Interviewer: How does a binder grip a surface where acidic side chains, which favor water, lie beside greasy ones that favor burial? That is the problem this site on Nocardia cytidine deaminase poses for a nanobody.

The target is: MSWRNTTPQPIQDDMDDLLDHALNLAEERLAQRGEFYPFGMAIGASGERKLIGAGTGDAQQAKAMNFEALRSMRTDIRAAAVVVDMVLPETGSNGIEVHIEHSSGLAIGVLEPYTISRGEVHPEPLEGFTAQRLIW

The starting nanobody is: QLQLVESGGGLVQAGGSLRLSCTASGSVFYMGWFRQGPGKEREFVASIRWRTGSTYYVDSVKGRFTISRDNAKNTLYLQMNSLKSEDTAVYYCAAADLGSRDGVKHWGKGTRVTVSS

This is the structural model for those sequences.
């Protein structure tokens, strides 16, 4: 069952807004450097978008630190995402993975496979899936 | 169920122009165009992120095709200029609402574009 059918429109708008901006930032960094370091993004309780750049060390460690930072903010935010660059084990292709949660209880994951050519990111059709709640 | 209704295909001379349209019945995260030429695999042509308007194109259409959207009509457009015979294909509208598990979520039935010499 699609979460679109059971989710009020304002919550859908928050999810779509956060996802679109998270992917745009990841794609911008990929275009500039060919890679990006895990980051977080949130929508504050008043609707302002916030960038979370928590973490040092390797990518797995940085991913975990972004989740922890977002958990510490959960009373001040209403939606949150953690964004990672990854290599898909089955194909060896690159992908952007976005974990997105809303304070309402919704959690989804999105995978954007991509290639880079001449400094441009070429995304392929996105995949969506149910995700485990890790922030709320 | 999200429905996609395409229009605008037809027969056009090389060097000519066509505009494709696709209307979505509900909310989308992105929309785009794919095409399948005779004896070929379906290939990506162009897409647009619905909220930010960010656009993406396959190299072979850059400078010739322009993707755009009208949020009020929930309608996607593809302006195709300087058409070449290799642009001959069935063009499919595609959309993702990300509410289902598959990366290929919703497809139109396609609209045929034939480019003649």
């Amino acid at each position: 069952m699609s979460w679109r059918n059971t989710t009020p429109q304002p919550i859908q708008d928050d999810m779509d807004d956060l996802l679109d901006h998270a992917l745009n930032l990841a794609e911008e960094r990929l275009a500039q450097r060919g890679e990006f370091y895990p980051f977080g993004m949130a929508i504050g309780a008043s609707g302002e978008r916030k960038l979370i750049g928590a973490g040092t060390g390797d990518a797995q460690q940085a991913k975990a630190m972004n989740f922890e930072a977002l958990r510490s903010m959960r009373t001040d935010i209403r939606a949150a995402a953690v964004v990672v660059d990854m290599v898909l084990p089955e194909t060896g292709s690159n992908g952007i993975e976005v974990h997105i949660e809303h304070s309402s209880g919704l959690a989804i994951g999105v995978l954007e496979p991509y290639t880079i050519s001449r400094g441009e990111v070429h995304p392929e059709p996105l995949e969506g899936f149910t995700a485990q709640r890790l922030i709320w | 169920q999200l429905q996609l209704v395409e229009s605008g295909g037809g027969l056009v001379q090389a060097g000519g122009s066509l505009r494709l349209s696709c209307t979505a019945s509900g909310s989308v995260f992105y929309m785009g165009w794919f095409r399948q030429g005779p004896g070929k695999e379906r290939e990506f042509v162009a897409s647009i992120r619905w909220r930010t308007g960010s656009t993406y194109y396959v190299d072979s259409v850059k400078g010739r095709f322009t993707i755009s959207r009208d949020n009020a009509k929930n309608t996607l457009y593809l302006q195709m200029n300087s058409l070449k015979s290799e642009d001959t294909a069935v063009y499919y509208c595609a959309a993702a609402d990300l509410g289902s598990r598959d990366g290929v979520k919703h497809w139109g039935k396609g609209t045929r574009v034939t480019v003649s010499s």

Designer: None of these binders has been made or tested; structures and binding effects alike are predictions. Each trial edits the best binder so far, the parent. Numbering is sequential along each chain, not an antibody scheme.

Interviewer: Would Arg49Pro with Gly99Leu hurt how this binder sticks?

Designer: Yes, it's predicted to hurt. The parent's Arg49 forms salt bridges with target Asp20, Glu27 and Glu112, while its Gly99 grazes the target's N-terminus. Proline removes that positive charge, a plausible cost, but the variant can't be placed reliably and either edit could be responsible.

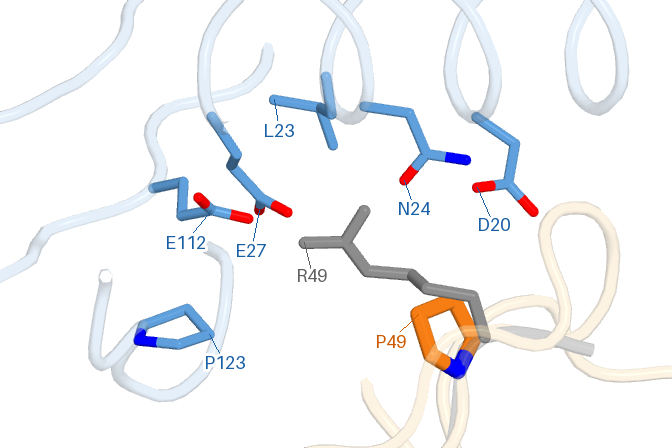
Arg49Pro laid onto the parent's pose near target Asp20, Glu27 and Glu112, with the old side chain gray, the new orange and target residues blue. Throughout, dashed lines are the polar contacts of just the one model drawn; the text counts only contacts that most of the models share.

Interviewer: Could Asp97Tyr weaken the interaction?

Designer: Yes, it's expected to. The parent's Asp97 has a backbone hydrogen bond with target Arg4. A small acid may suit that basic neighbor better than a ring, though the variant's placement is uncertain.

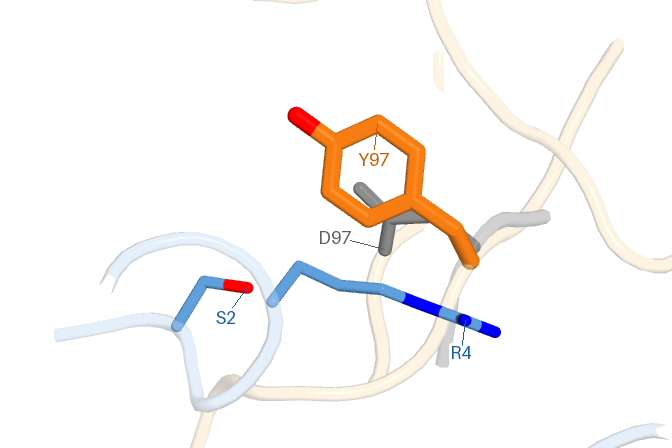
Asp97Tyr laid onto the parent's pose beside target Ser2 and Arg4.

Interviewer: Does Phe29Trp strengthen or weaken the complex?

Designer: Weakens it, by prediction. The binder's Phe29 nestles against target Asp16, Leu19, Asp20, Leu23 and Leu126. Tryptophan may be too large there, but no dependable structure confirms that.

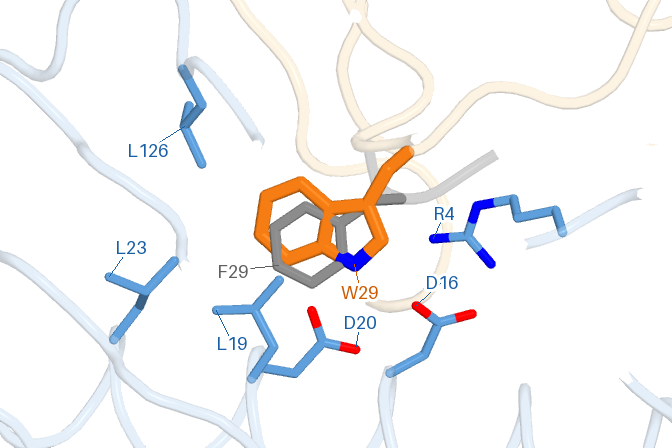
Phe29Trp among target Leu19, Leu23 and Leu126.

Interviewer: Is Thr52Arg with Asp97Glu affinity-enhancing, affinity-reducing or neutral?

Designer: Affinity-reducing, as modelled, with no clear binding position. The parent's Thr52 hydrogen-bonds to Asp20 on a target helix. Arginine may spoil that close fit despite its complementary charge, or the longer acid at binder position 97 may be responsible.

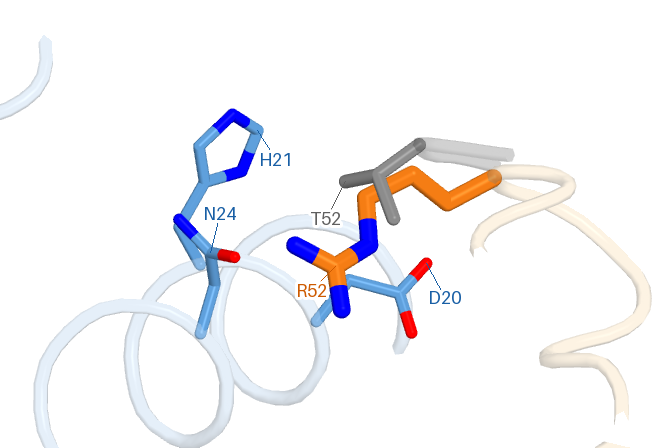
Thr52Arg beside target Asp20, His21 and Asn24.

Interviewer: Would Leu98Phe hurt binding?

Designer: Yes, it's predicted to. The binder's Leu98 rests on target Val110 and Leu126. Phenylalanine is also hydrophobic, so I suspect shape matters, although its contacts remain unresolved.

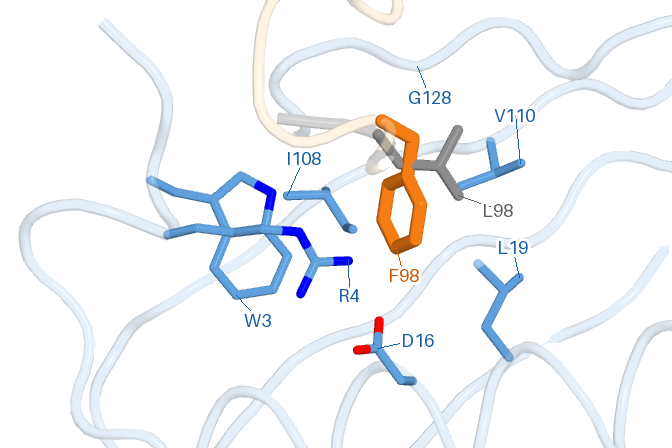
Leu98Phe near target Trp3, Leu19 and Val110.

Interviewer: Could Gly99Leu with Ser100Met weaken the interaction?

Designer: Yes, that's the prediction. In the parent, Gly99 skims the target's N-terminus and Ser100 brushes target Gly128. Losing glycine's flexibility might strain the binder loop, but the variant's geometry is too uncertain to tell.

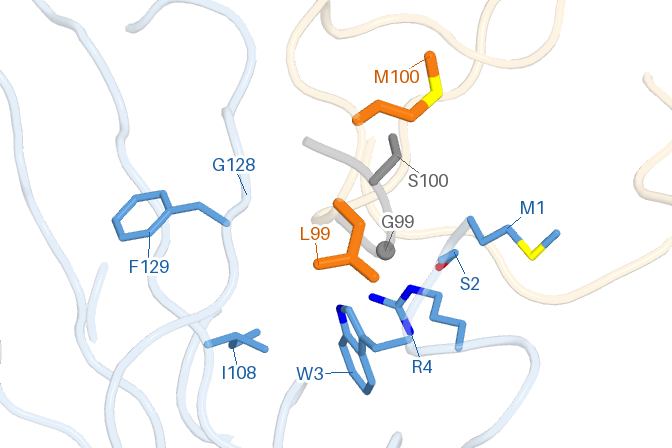
Gly99Leu and Ser100Met near target Met1, Trp3 and Gly128.

Interviewer: Does Ser100Arg strengthen or weaken the complex?

Designer: Weakens it, computationally. The serine's faint contact with target Gly128 doesn't explain why, and the variant has no trustworthy placement.

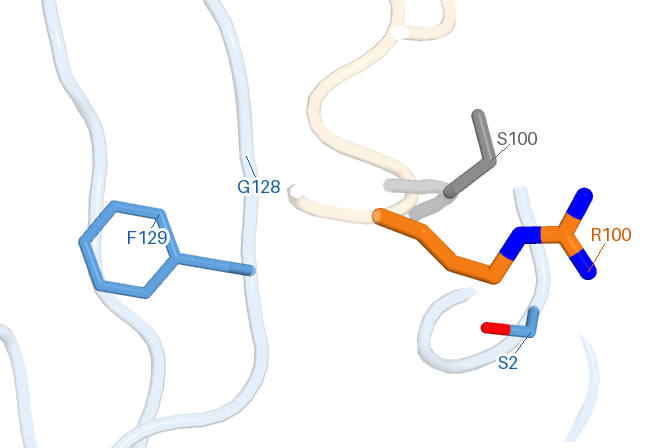
Ser100Arg near target Ser2, Gly128 and Phe129.

Interviewer: How would you classify Lys105Ser?

Designer: Affinity-enhancing, by prediction, so it becomes the parent. The lysine only grazes target Leu126 and the serine makes no lasting contact, so the contacts leave the gain unexplained.

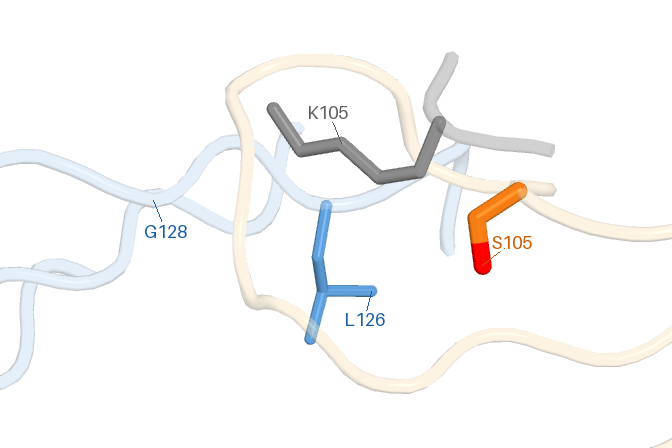
Lys105Ser near target Leu126 and Gly128.

Interviewer: Would Tyr30Ala with Asp102Ser hurt binding?

Designer: No, it's expected to help, actually, and both edits carry forward. Binder position 30 gives up its packing against target Leu126, while position 102 still just brushes that leucine. Less bulk or charge beside this hydrophobic loop residue may help, but neither edit is isolated.

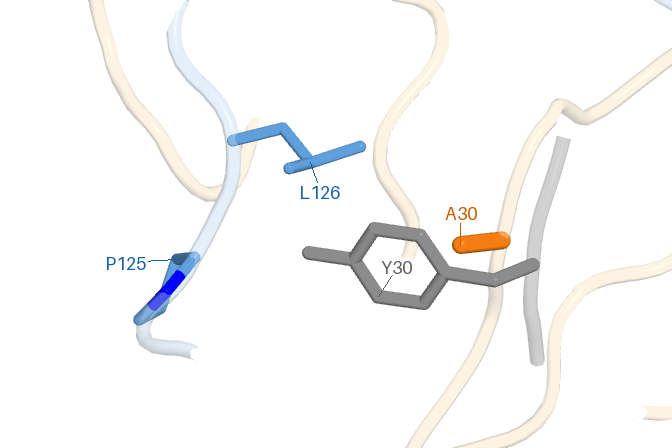
Tyr30Ala beside target Pro125 and Leu126.

Interviewer: Could Asp97Gly with Arg101Leu weaken the interaction?

Designer: Yes, the modelled interaction weakens. The parent's Asp97 has its backbone hydrogen bond with target Arg4, and its Arg101 pairs backbones with target Gly128 and leans on Phe129. Neither replacement holds a contact. Binder Phe29, Tyr56 and Leu98 also lose contacts, suggesting that the disturbance spreads.

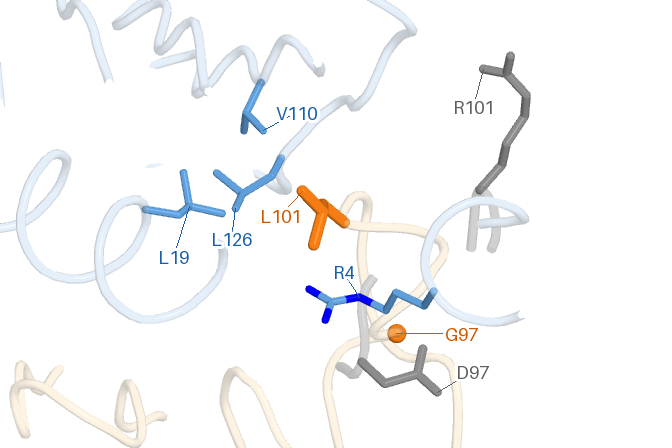
Arg101Leu and Asp97Gly, with the parent laid onto the new pose, near target Arg4, Val110 and Leu126.

Interviewer: Does Ser27Asp with Tyr56Asn strengthen or weaken the complex?

Designer: It's predicted to weaken it. Binder Asp27 gains a hydrogen bond to target Gln9. However, binder Asn56 keeps only the contact with target Pro123, probably being too short to reach target Glu27 as tyrosine does. Hydrogen bonds from binder Ser54 and Arg101 also disappear.

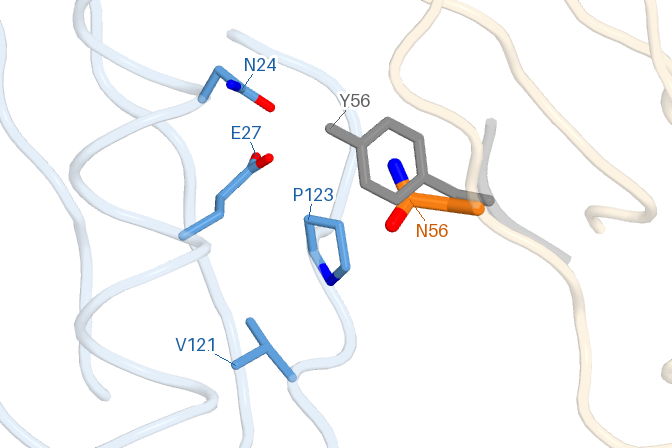
Tyr56Asn near target Asn24, Glu27 and Pro123.

Interviewer: How would you classify Val28Ala, Arg51Tyr, Ala96Ser and Ser100Ile together?

Designer: Affinity-enhancing, as computed, making this the parent. Binder Tyr51 stays against the target helix but lacks arginine's salt bridge to Asp13. Binder Ala28 grazes target Asp16, binder position 96 still has no stable contact, and binder Ile100 loses serine's backbone bond to target Gly128.

The binder also shifts: its Ser27 hydrogen-bonds to target Asp13, its Asp97 forms a salt bridge with target Arg4, and its Leu98 meets target Val110. Those gains may outweigh the losses, which extend to binder Phe29, Ser54 and Tyr56, but no single edit earns the credit.

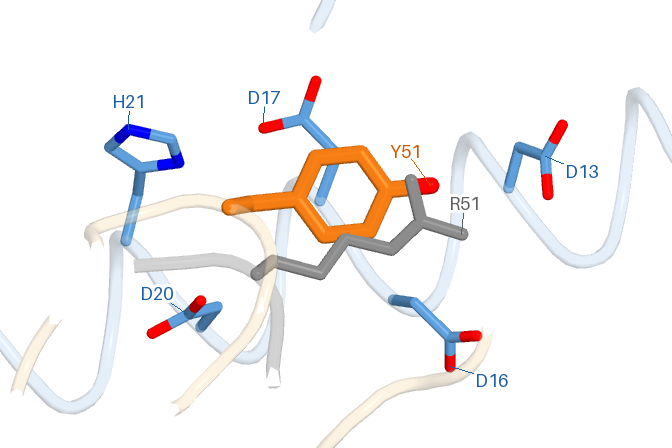
Arg51Tyr beside target Asp13, Asp16, Asp17 and Asp20.

Interviewer: Would reverting two of those, with Tyr51Arg and Ser96Ala, hurt binding?

Designer: No, it's predicted to help, and this becomes the parent. Binder Arg51 keeps the helix packing and adds salt bridges to target Asp13 and Asp17, while binder Lys62 pairs with target Glu120. Neither residue at binder position 96 engages the target, so matching the acidic patch is the likelier explanation, though the edits come together.

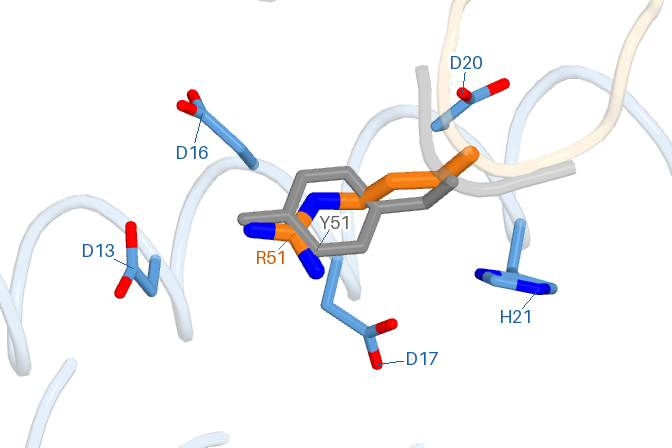
Tyr51Arg beside target Asp13, Asp17 and Asp20.

Interviewer: Could Leu98Trp with Arg101His weaken the interaction?

Designer: Yes, and the predicted loss is large. Binder Trp98 keeps target Val110 and Leu126, reaches Trp3, Met15, Leu19 and Ile108, and hydrogen-bonds to Asp16. But binder His101 loses arginine's hydrogen bond to the target's Pro123 backbone and its packing along Glu124 and Pro125. That loss, or the cost of accommodating tryptophan, may outweigh the added contact.

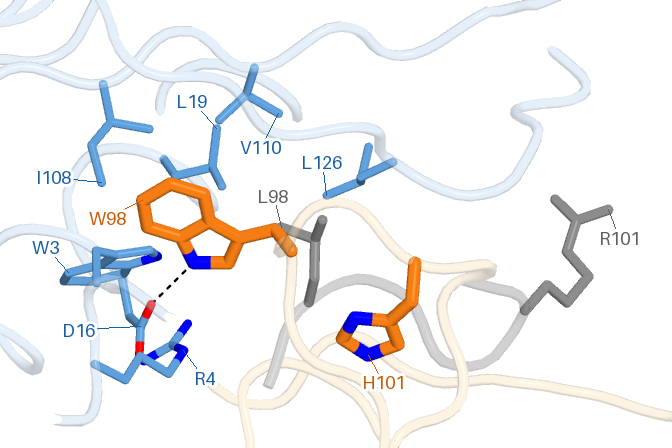
Leu98Trp and Arg101His near target Trp3, Leu19, Val110 and Leu126.

Interviewer: Does Tyr56Glu with Arg101Glu strengthen or weaken the complex?

Designer: Weakens it, as modelled. Both parent residues lie against the target loop around Pro123, which the glutamates scarcely reach, and binder Lys62 loses its salt bridge. Repulsion from target Glu27 and Glu124 could contribute.

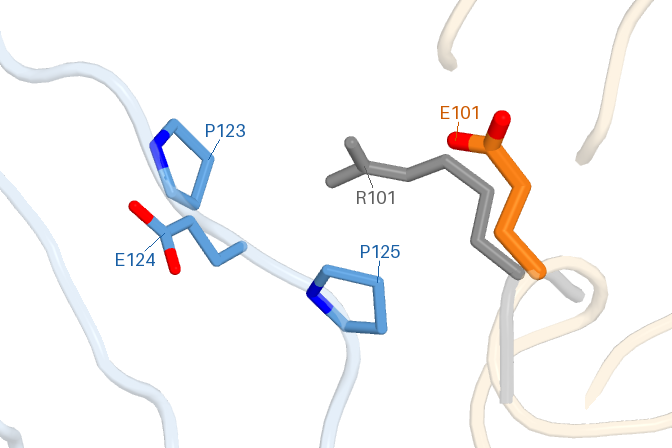
Arg101Glu beside target Pro123, Glu124 and Pro125.

Interviewer: How would you classify Ser54Thr with Ser102Met?

Designer: Strongly affinity-reducing, by prediction. Binder position 54 switches its hydrogen bond from target Glu27 to Asn24, and binder position 102 trades a bond to the target's Leu126 backbone for packing against Pro125. Binder Tyr56 gains a bond to target Glu27, while binder Arg51 loses its bridge to target Asp17. These exchanges don't fully explain so large a drop.

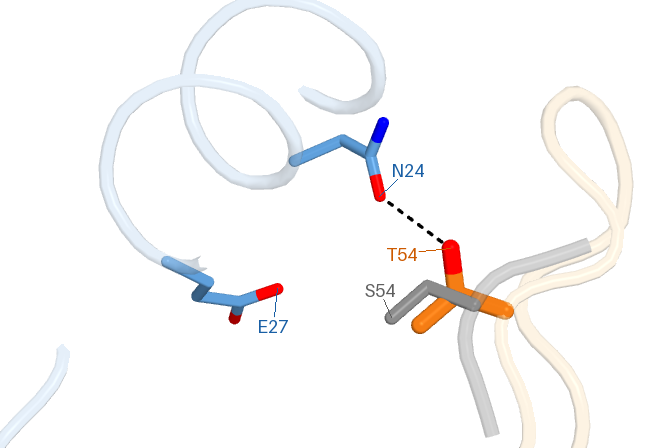
Ser54Thr beside target Asn24 and Glu27.

Interviewer: Would Thr52Ser, Leu98Phe, Gly99Phe and Ser102Pro together hurt binding?

Designer: Yes, they're predicted to hurt badly. Both new rings find hydrophobic partners, including target Trp3. But binder Ser52 loses threonine's helix packing, and binder Pro102 loses the hydrogen bond to target Leu126. The binder shifts, and its Arg49 and Arg51 stop packing against target Asp20. The bulkier loop may gain its contacts at the expense of the helix.

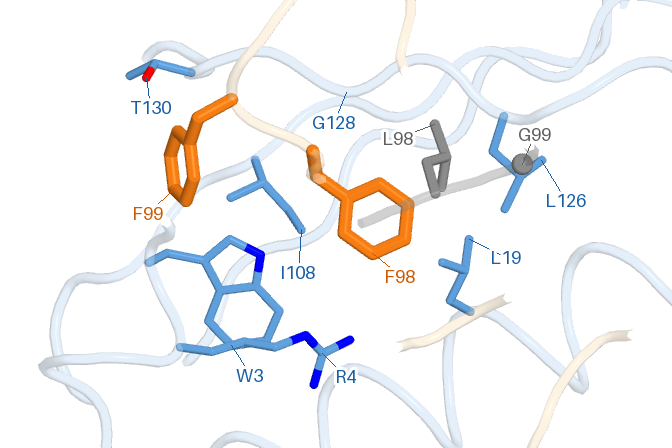
Leu98Phe and Gly99Phe, with the parent laid onto the new pose, near target Trp3, Leu19 and Ile108.

Interviewer: Which design comes out best overall?

Designer: The one carrying Val28Ala, Tyr30Ala, Ser100Ile, Asp102Ser and Lys105Ser. It is predicted to bind far better than the start, with a confidently modelled interface.

Its sequence is: QLQLVESGGGLVQAGGSLRLSCTASGSAFAMGWFRQGPGKEREFVASIRWRTGSTYYVDSVKGRFTISRDNAKNTLYLQMNSLKSEDTAVYYCAAADLGIRSGVSHWGKGTRVTVSS

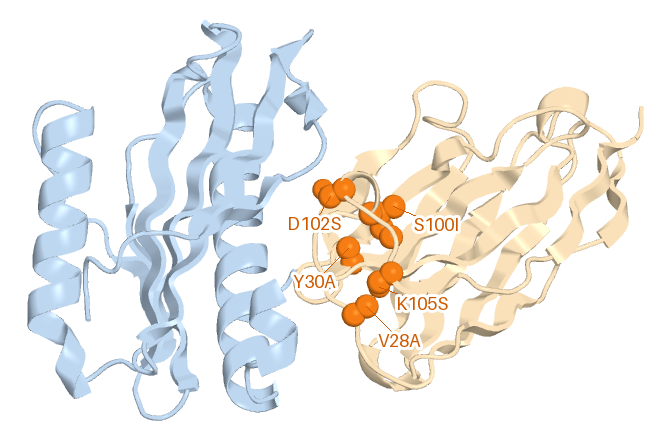
The whole final complex, with the target pale blue, the binder pale orange and side chains that differ from the start as orange spheres.

Interviewer: So what does this target want from a binder?

Designer: The predictions favor positive charge facing the target's acids: binder Arg49 against Asp20, Glu27 and Glu112, binder Arg51 against Asp13 and Asp17, and binder Lys62 against Glu120. The binder's small hydroxyl residues Thr52, Ser54 and Ser102 supply hydrogen bonds, and its Asp97 sits against target Arg4.

For packing, they favor binder Phe29 on target Leu19, binder Leu98 on target Val110 and Leu126, and binder Tyr56 and Arg101 along the target's Pro123 loop. Small residues suit binder positions 30 and 105.

They disfavor a bigger ring at binder position 29, aromatics at 97 or 98, and arginine at 100. On the evidence of combined edits only, they also disfavor bulk replacing Gly99 and acids at 56 and 101. Extra hydrophobic contact appears to be a poor trade when it costs the existing polar anchors.